The starting design is a 65-residue minibinder against a putative kinase from Acidobacteriaceae.

Target: MTVWVILAGLPGTGKSTLARALANRLGGAILDKDRVRQALFPGPLTDYTREQDDLCMRAIFHAAAYLTRNARAEFVFLDGRTYSRREQIDEAVSAAELAGAAWKILHVVCADSVAEQRLARLDAENPARNRNAALYREIKARFEEILLPHMVVDTTGGVDGFAVDAIVDELSKGR

Starting binder: MKLKFPAIRIADTGYKGKDSDFRYKVEAFLDDKLVGEDNPVLEVYVKTKKEAKEVKKDLKELNKQ

In silico complex, binder last:
């Protein structure tokens, strides 16, 4: 049974780094909403509306369901979305269950200063990605408590082998 | 909306540690131009090149549906 791993957390907390570390240990597929949005709505076509976000997520859930039905991935990592609202998590869980997949939620966190420093570097490299400290603070102010079972992963010190080992163990139990 | 992947690349994961067998990844792109920008929307980590070729074949089949 395929497990969908929902990577929740503020921008700059290291969700993509964690997803790749886990995929190196467990195998599986990584789907990146930020890259989907940039490809579907390049440059001035991106408007960050709910409608564009919904289109990206529907496309991601369709691809994840395909990978699940064809047993081409034991894990599907859903990266690139903050999941700051409970509705967003509920949608991903419902999509996983409809596809016949199990699901796990990782709430990726780190110290604010670390996240903001990383975002300043990323923003300097690619300002069009709209990943900056102002966005971080805006999302943090409205980030809803995750009520479903989840694991908190603190990346303040980076993604290290102890944190990855514990997550690998937890994800392997869901199979 | 269905994602289609006009460009698909098999790459080495670059992982050199002994605690992982996942040596290959299949990278799928929404546009041929994104290959040059190294910006895949989907990455599938697999153990062997044979598995990578099978995943690539499946994604090409998805494009035809």
């Amino acid at each position: 049974m395929t497990v969908w791993v929902i990577l929740a957390g503020l921008p700059g907390t290291g969700k993509s780094t964690l997803a790749r570390a886990l995929a190196n240990r467990l195998g599986g597929a990584i789907l990146d909403k930020d890259r989907v949005r940039q490809a579907l709505f390049p440059g001035p076509l991106t408007d960050y509306t709910r409608e564009q976000d919904d289109l990206c997520m529907r496309a991601i859930f369709h691809a994840a369901a395909y990978l699940t039905r064809n047993a081409r991935a034991e894990f599907v990592f859903l990266d690139g979305r903050t999941y700051s609202r409970r509705e967003q998590i509920d949608e991903a869980v419902s999509a996983a269950e409809l596809a016949g997949a199990a699901w796990k939620i990782l709430h990726v966190v780190c110290a604010d200063s670390v996240a903001e420093q990383r975002l300043a570097r990323l923003d300097a490299e690619n300002p069009a990605r709209n990943r900056n400290a102002a966005l971080y603070r805006e999302i943090k102010a409205r980030f809803e408590e995750i009520l479903l079972p989840h694991m908190v992963v603190d990346t303040t010190g980076g993604v290290d082998g102890f944190a990855v080992d514990a997550i690998v163990d937890e994800l392997s139990k869901g199979r | 909306m269905k994602l289609k992947f006009p460009a698909i690349r098999i790459a080495d994961t670059g992982y050199k540690g002994k605690d992982s067998d996942f040596r290959y990844k299949v990278e799928a792109f929404l546009d041929d131009k994104l290959v040059g920008e190294d910006n895949p929307v989907l990455e599938v980590y697999v153990k062997t090149k044979k598995e990578a070729k099978e995943v690539k074949k499946d994604l090409k089949e998805l494009n035809k549906q």

The binder's third strand, V41 to Y45, pairs backbone to backbone with target G28, I30 and D32. Its loops rest on neighbouring target helices, and its second helix reaches target Y66 and R72. All structures and binding changes here are computed, not measured in the lab. Each mutant is made from, and compared with, the best design so far, called the parent.

## Mutant 1

Problem: Binder M1 and L3 cover a hydrophobic patch around target A59, Y45 lies against target A23 and N24, and L62 meets target Y66. How would you describe the impact of M1R+L3A+Y45H+L62W on binding?

Solution: Strongly negative, by prediction. No reliable pose emerges, so contacts cannot show which mutation is responsible.

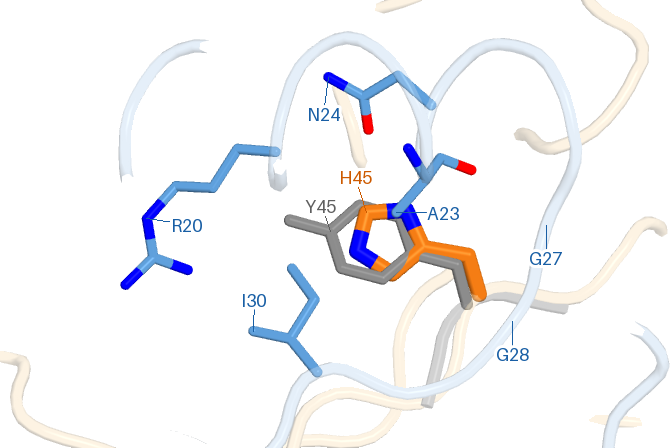
Y45H near target A23, N24 and G27, with the old side chain gray, the new one orange and target residues blue. The close-ups each come from a single predicted structure, whose polar contacts are dashed; the description keeps to bonds found in a majority of the models.

## Mutant 2

Problem: Binder K2, L30 and L42 touch target H62, V36 and L31 respectively, while P40's backbone hydrogen-bonds to target R35. Is K2L+L30F+P40V+L42G likely to gain or lose affinity?

Solution: It is predicted to lose a great deal. Its placement is uncertain, but glycine removes a side chain from the pairing strand and may loosen it.

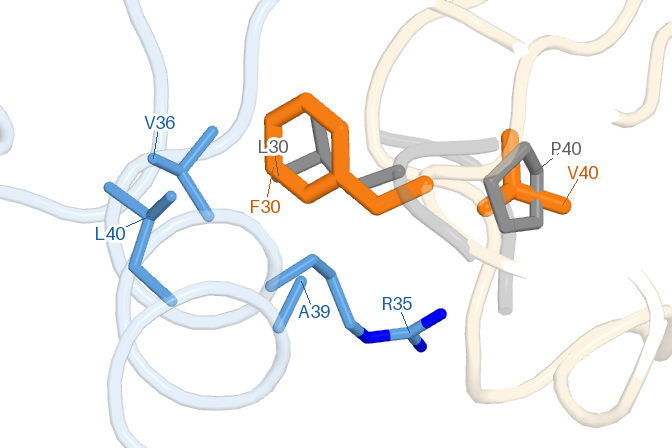
L30F and P40V beside target R35, V36 and A39.

## Mutant 3

Problem: Binder P40 bonds to target R35, E43 forms salt bridges with target R20 and R35, V44 touches target A29, and E54 has no steady partner. What does P40F+E43L+V44M+E54V do to affinity?

Solution: It sharply lowers predicted affinity, leaving no dependable pose. Losing E43's charge is one plausible cause.

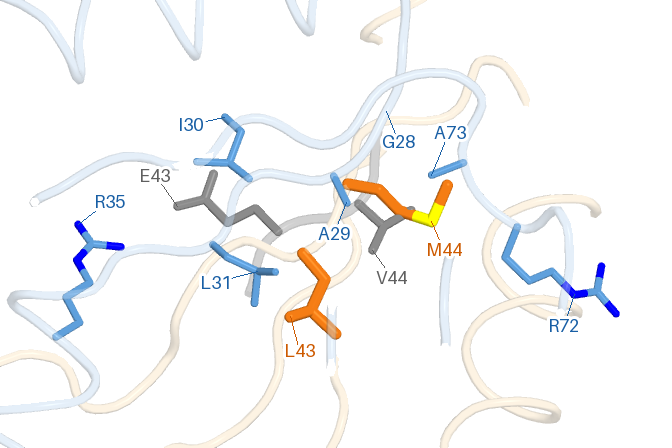
E43L and V44M, laid onto the parent's pose, near target A29, I30 and R35.

## Mutant 4

Problem: Binder Y15 touches target N24, L62 touches target Y66, and loop residues G17 and D21 lack steady contacts. Is Y15T+G17D+D21K+L62F tolerated without loss of affinity?

Solution: Yes, and predicted affinity improves greatly, making this the parent. T15 hydrogen-bonds to target N24, D17 and K21 only graze the target, and F62 spreads across target H62, A63 and Y66. The ring may cover that helix better than leucine, though no mutation is tested alone.

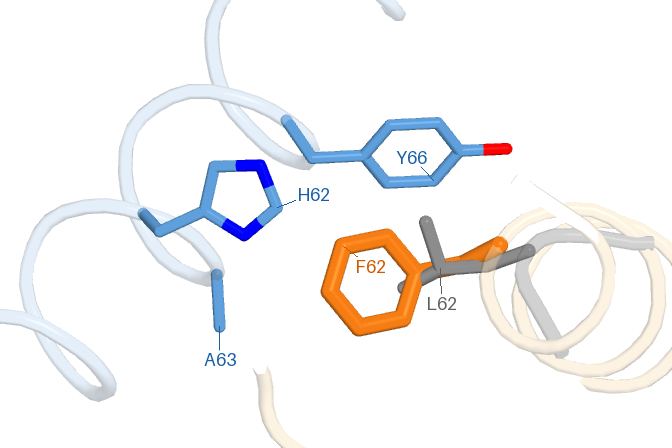
L62F beside target H62, A63 and Y66.

## Mutant 5

Problem: Binder S20 hydrogen-bonds to the backbone of target N24, while L34, L59 and Q65 brush target A39, L67 and Y66 respectively. True or false: S20T+L34S+L59D+Q65I binds less tightly than the parent?

Solution: True, it is predicted to bind much less tightly. T20 still touches target N24 but loses the hydrogen bond, and the binder's first three residues shed contacts. Aspartate at 59 may also unsettle the binder's second helix.

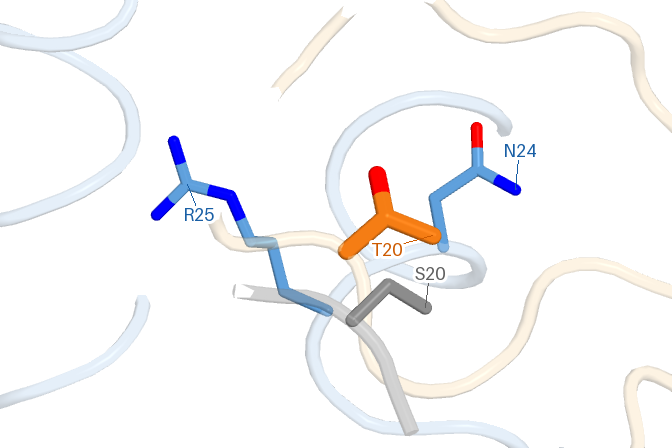
S20T near target N24 and R25.

## Mutant 6

Problem: Binder L30 and V41 meet target V36, E43 pairs with target R20 and R35, and V44 touches target A29. Would binding be better or worse after L30K+V41F+E43D+V44A?

Solution: Far worse, as modelled, with no trustworthy pose. Reshaping three strand side chains while placing a charge against a nonpolar patch may spoil the fit.

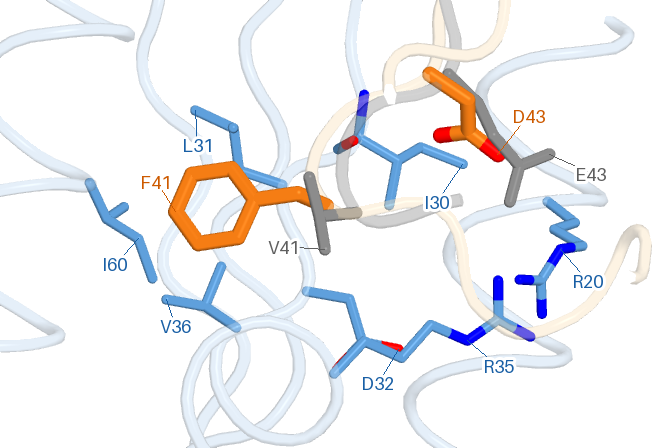
V41F and E43D, laid onto the parent's pose, near target R20, D32, R35 and V36.

## Mutant 7

Problem: Binder L42, on the pairing strand, rests against target L31 and L67. How would you describe the impact of L42I on binding?

Solution: Positive, the prediction says, and this becomes the parent. I42 keeps only target L31, so added contacts do not explain the gain. Isoleucine's β-branched side chain favors strands and may steady this one.

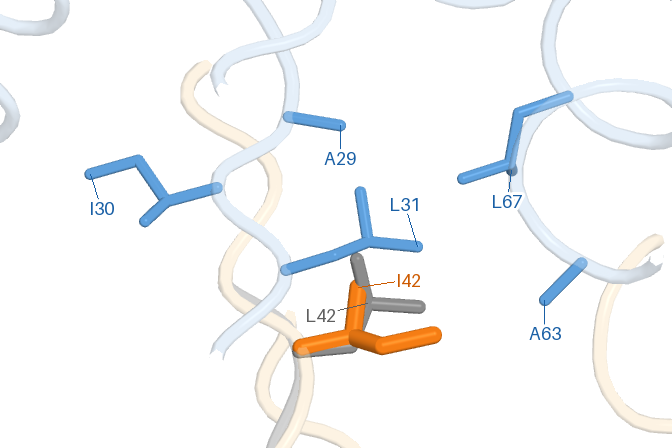
L42I near target L31 and L67.

## Mutant 8

Problem: Binder P40 bonds to target R35, V44 touches target A29, D58 engages target Y66 and R72, and Q65 grazes target Y66. Is P40E+V44F+D58W+Q65Y likely to gain or lose affinity?

Solution: A large loss is predicted. E40 gains a salt bridge to target R35, and F44 and Y65 pack more widely. However, binder positions 54 and 58 lose salt bridges to target R72, and N39 leaves target R35, which may outweigh the additions.

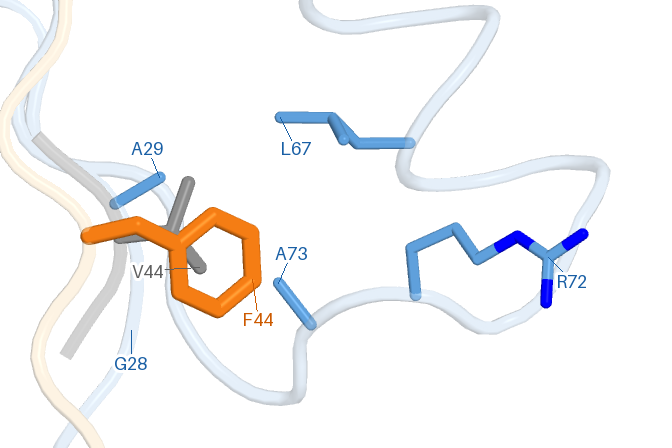
V44F near target G28, A29 and A73.

## Mutant 9

Problem: Binder F22 and Y45 both lie against target G27, E43 pairs with target R20 and R35, and F62 covers target H62, A63 and Y66. What does F22Y+E43M+Y45K+F62L do to affinity?

Solution: Computed affinity falls steeply, and the pose becomes uncertain. Removing an acid and two aromatic rings probably weakens several patches together.

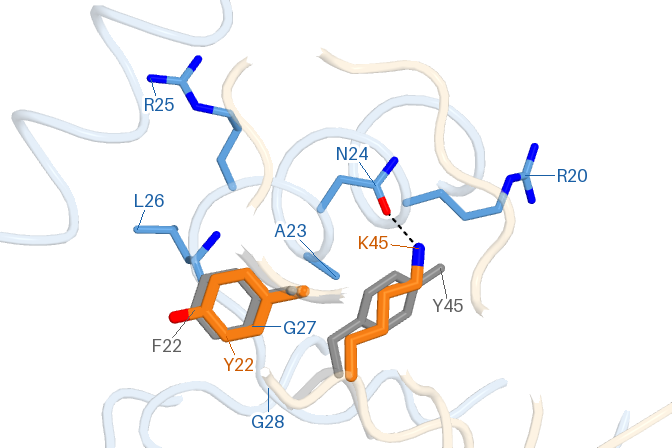
F22Y and Y45K along target A23 to G28.

## Mutant 10

Problem: Binder I42, V44 and V55 touch target L31, A29 and R72 respectively, and F62 sits on the target helix bearing Y66. Is I42L+V44I+V55I+F62L tolerated without loss of affinity?

Solution: No, much predicted affinity is lost. L42 and I44 keep their partners, but I55 only skims target R72 and L62 retains just target Y66. Undoing L42I and L62F probably contributes.

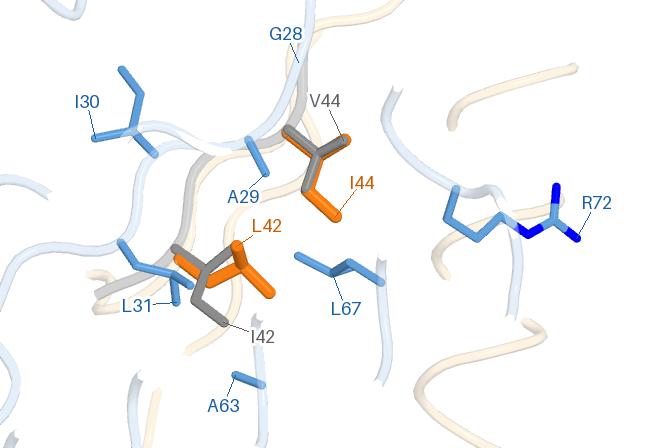
I42L and V44I near target A29 and L31.

## Mutant 11

Problem: Binder L30 touches target V36 and A39, E43 bridges target R20 and R35, and E54 and V55 meet target R72. True or false: L30H+E43Y+E54K+V55E binds less tightly than the parent?

Solution: True, by a wide predicted margin. No convincing pose remains, but replacing two glutamates that face arginines plausibly upsets the charge pairing.

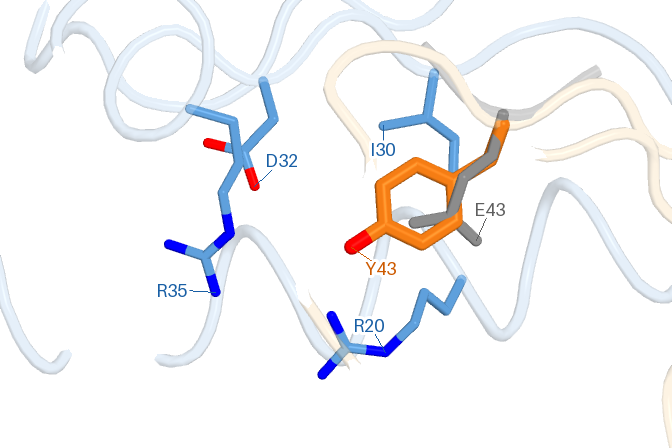
E43Y near target R20 and R35.

## Mutant 12

Problem: Binder loop residue F22 lies along target R25, L26 and G27. Would binding be better or worse after F22Y?

Solution: Neither; it is expected to be similar, and the parent stays. Y22 keeps the packing and adds a hydrogen bond to the backbone of target L26, perhaps merely replacing one with water.

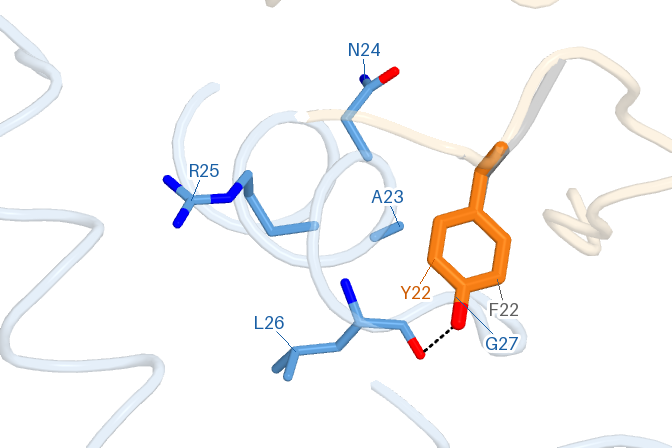
F22Y beside target R25, L26 and G27.

## Mutant 13

Problem: Binder K2, in the N-terminal loop, leans on target H62. How would you describe the impact of K2I on binding?

Solution: Negligible, by prediction, so K2 stays. I2 touches the same histidine, suggesting that this contact needs no charge.

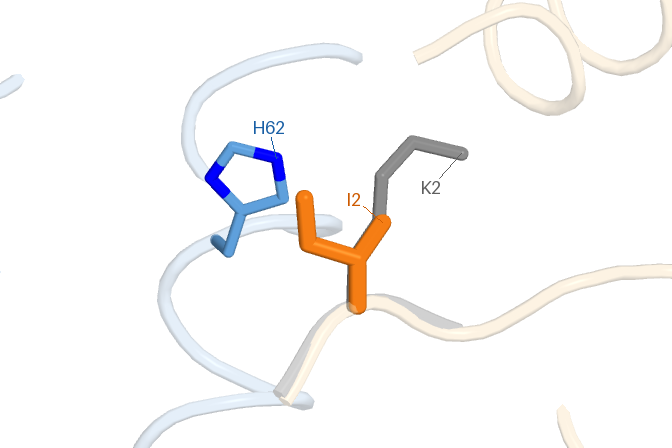
K2I beside target H62.

## Mutant 14

Problem: Binder E54, in the second helix, forms a salt bridge with target R72. Is E54N likely to gain or lose affinity?

Solution: Likely neither; modelled affinity holds, and the parent is kept. N54 touches target R72 without the salt bridge, which may be dispensable because binder D58 also pairs with that arginine.

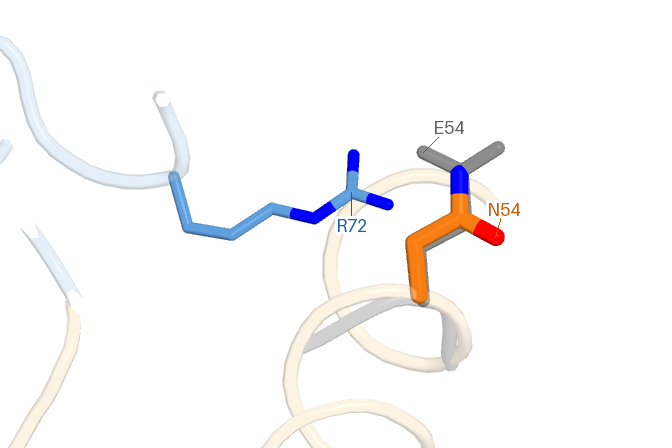
E54N beside target R72.

## Mutant 15

Problem: Binder loop residue L30 sits against target V36 and A39. What does L30F do to affinity?

Solution: It lowers predicted affinity. F30 shifts to target Q38 and A39, while target R35 loses its salt bridge to binder E43 and its hydrogen bond to binder P40. Although that arginine finds a new partner in binder D38, the bulkier ring seems to disturb the network around it.

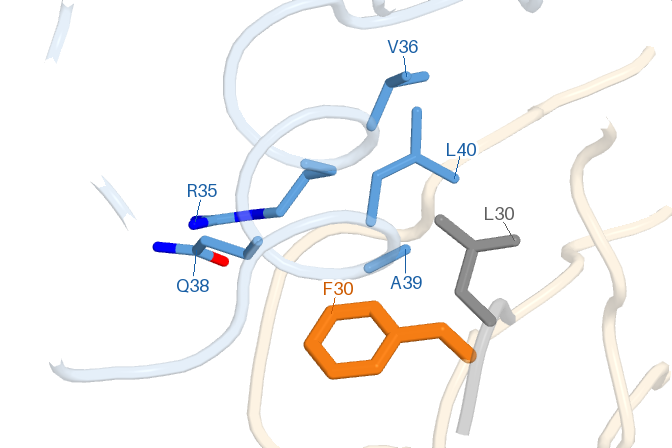
L30F near target R35, V36, Q38 and A39.

## Mutant 16

Problem: Binder F22 presents its ring to target R25, L26 and G27. Is F22I tolerated without loss of affinity?

Solution: Yes, predicted affinity is about unchanged, and the parent stays. I22 touches target N24, L26 and G27, while binder T15 loses its hydrogen bond to target N24. Neither that bond nor the ring appears essential.

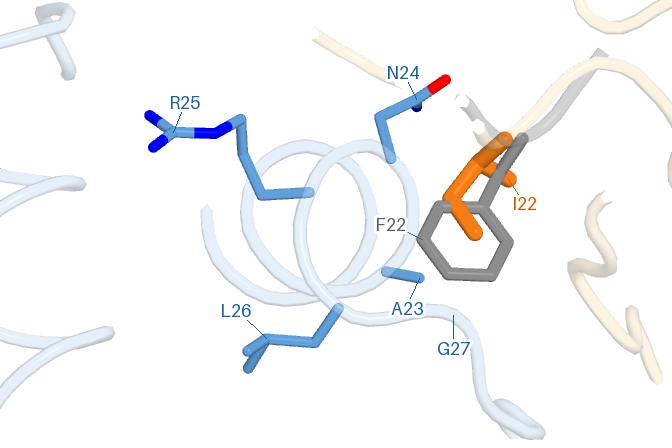
F22I along target N24 to G27.

## Mutant 17

Problem: Binder F62, in the second helix, covers target H62, A63 and Y66. True or false: F62G binds less tightly than the parent?

Solution: True, predicted binding is far weaker. G62 scarcely reaches target Y66, and binder M1, K2 and L3 lose contacts too. The side chain probably anchors this region, and glycine may also fray the helix.

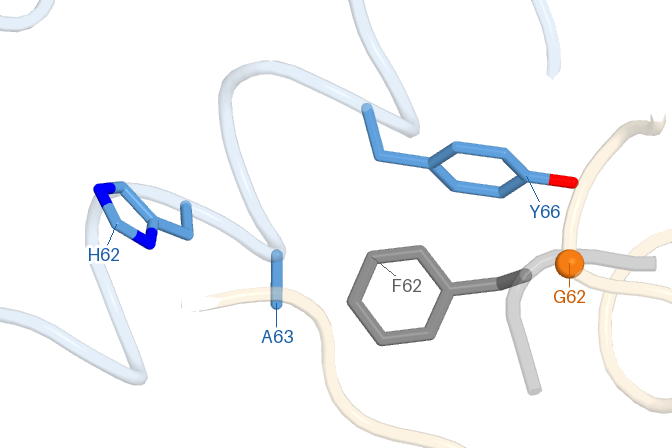
F62G beside target H62, A63 and Y66.

## What the target wants

The best design is mutant 7, carrying Y15T+G17D+D21K+L42I+L62F, and it is predicted to bind far better than the start.

Final binder: MKLKFPAIRIADTGTKDKDSKFRYKVEAFLDDKLVGEDNPVIEVYVKTKKEAKEVKKDLKEFNKQ

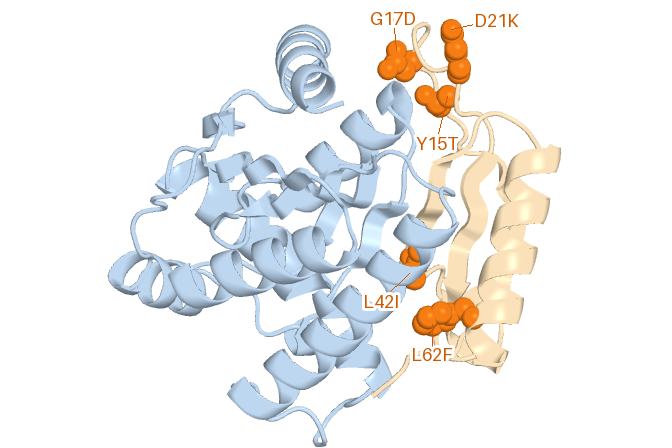
The final complex, with the target pale blue, the binder pale orange and side chains that differ from the start as orange spheres.

The predictions favor a binder strand at positions 41 to 45 paired with the target's backbone, with isoleucine over leucine at 42. Glutamate at 43 suits target R20 and R35. Every mutant replacing it fares far worse, although none changes it alone, and the same holds for binder Y45.

Around that strand, the predictions favor a large hydrophobic side chain at binder position 62, with phenylalanine in the best designs, and leucine at 30 against target V36 and A39. Binder positions 2, 22 and 54 accept the single substitutions tried, while an acid at 58 may suffice for target R72. The changes to avoid are glycine at 62, phenylalanine at 30, and several simultaneous mutations along the pairing strand.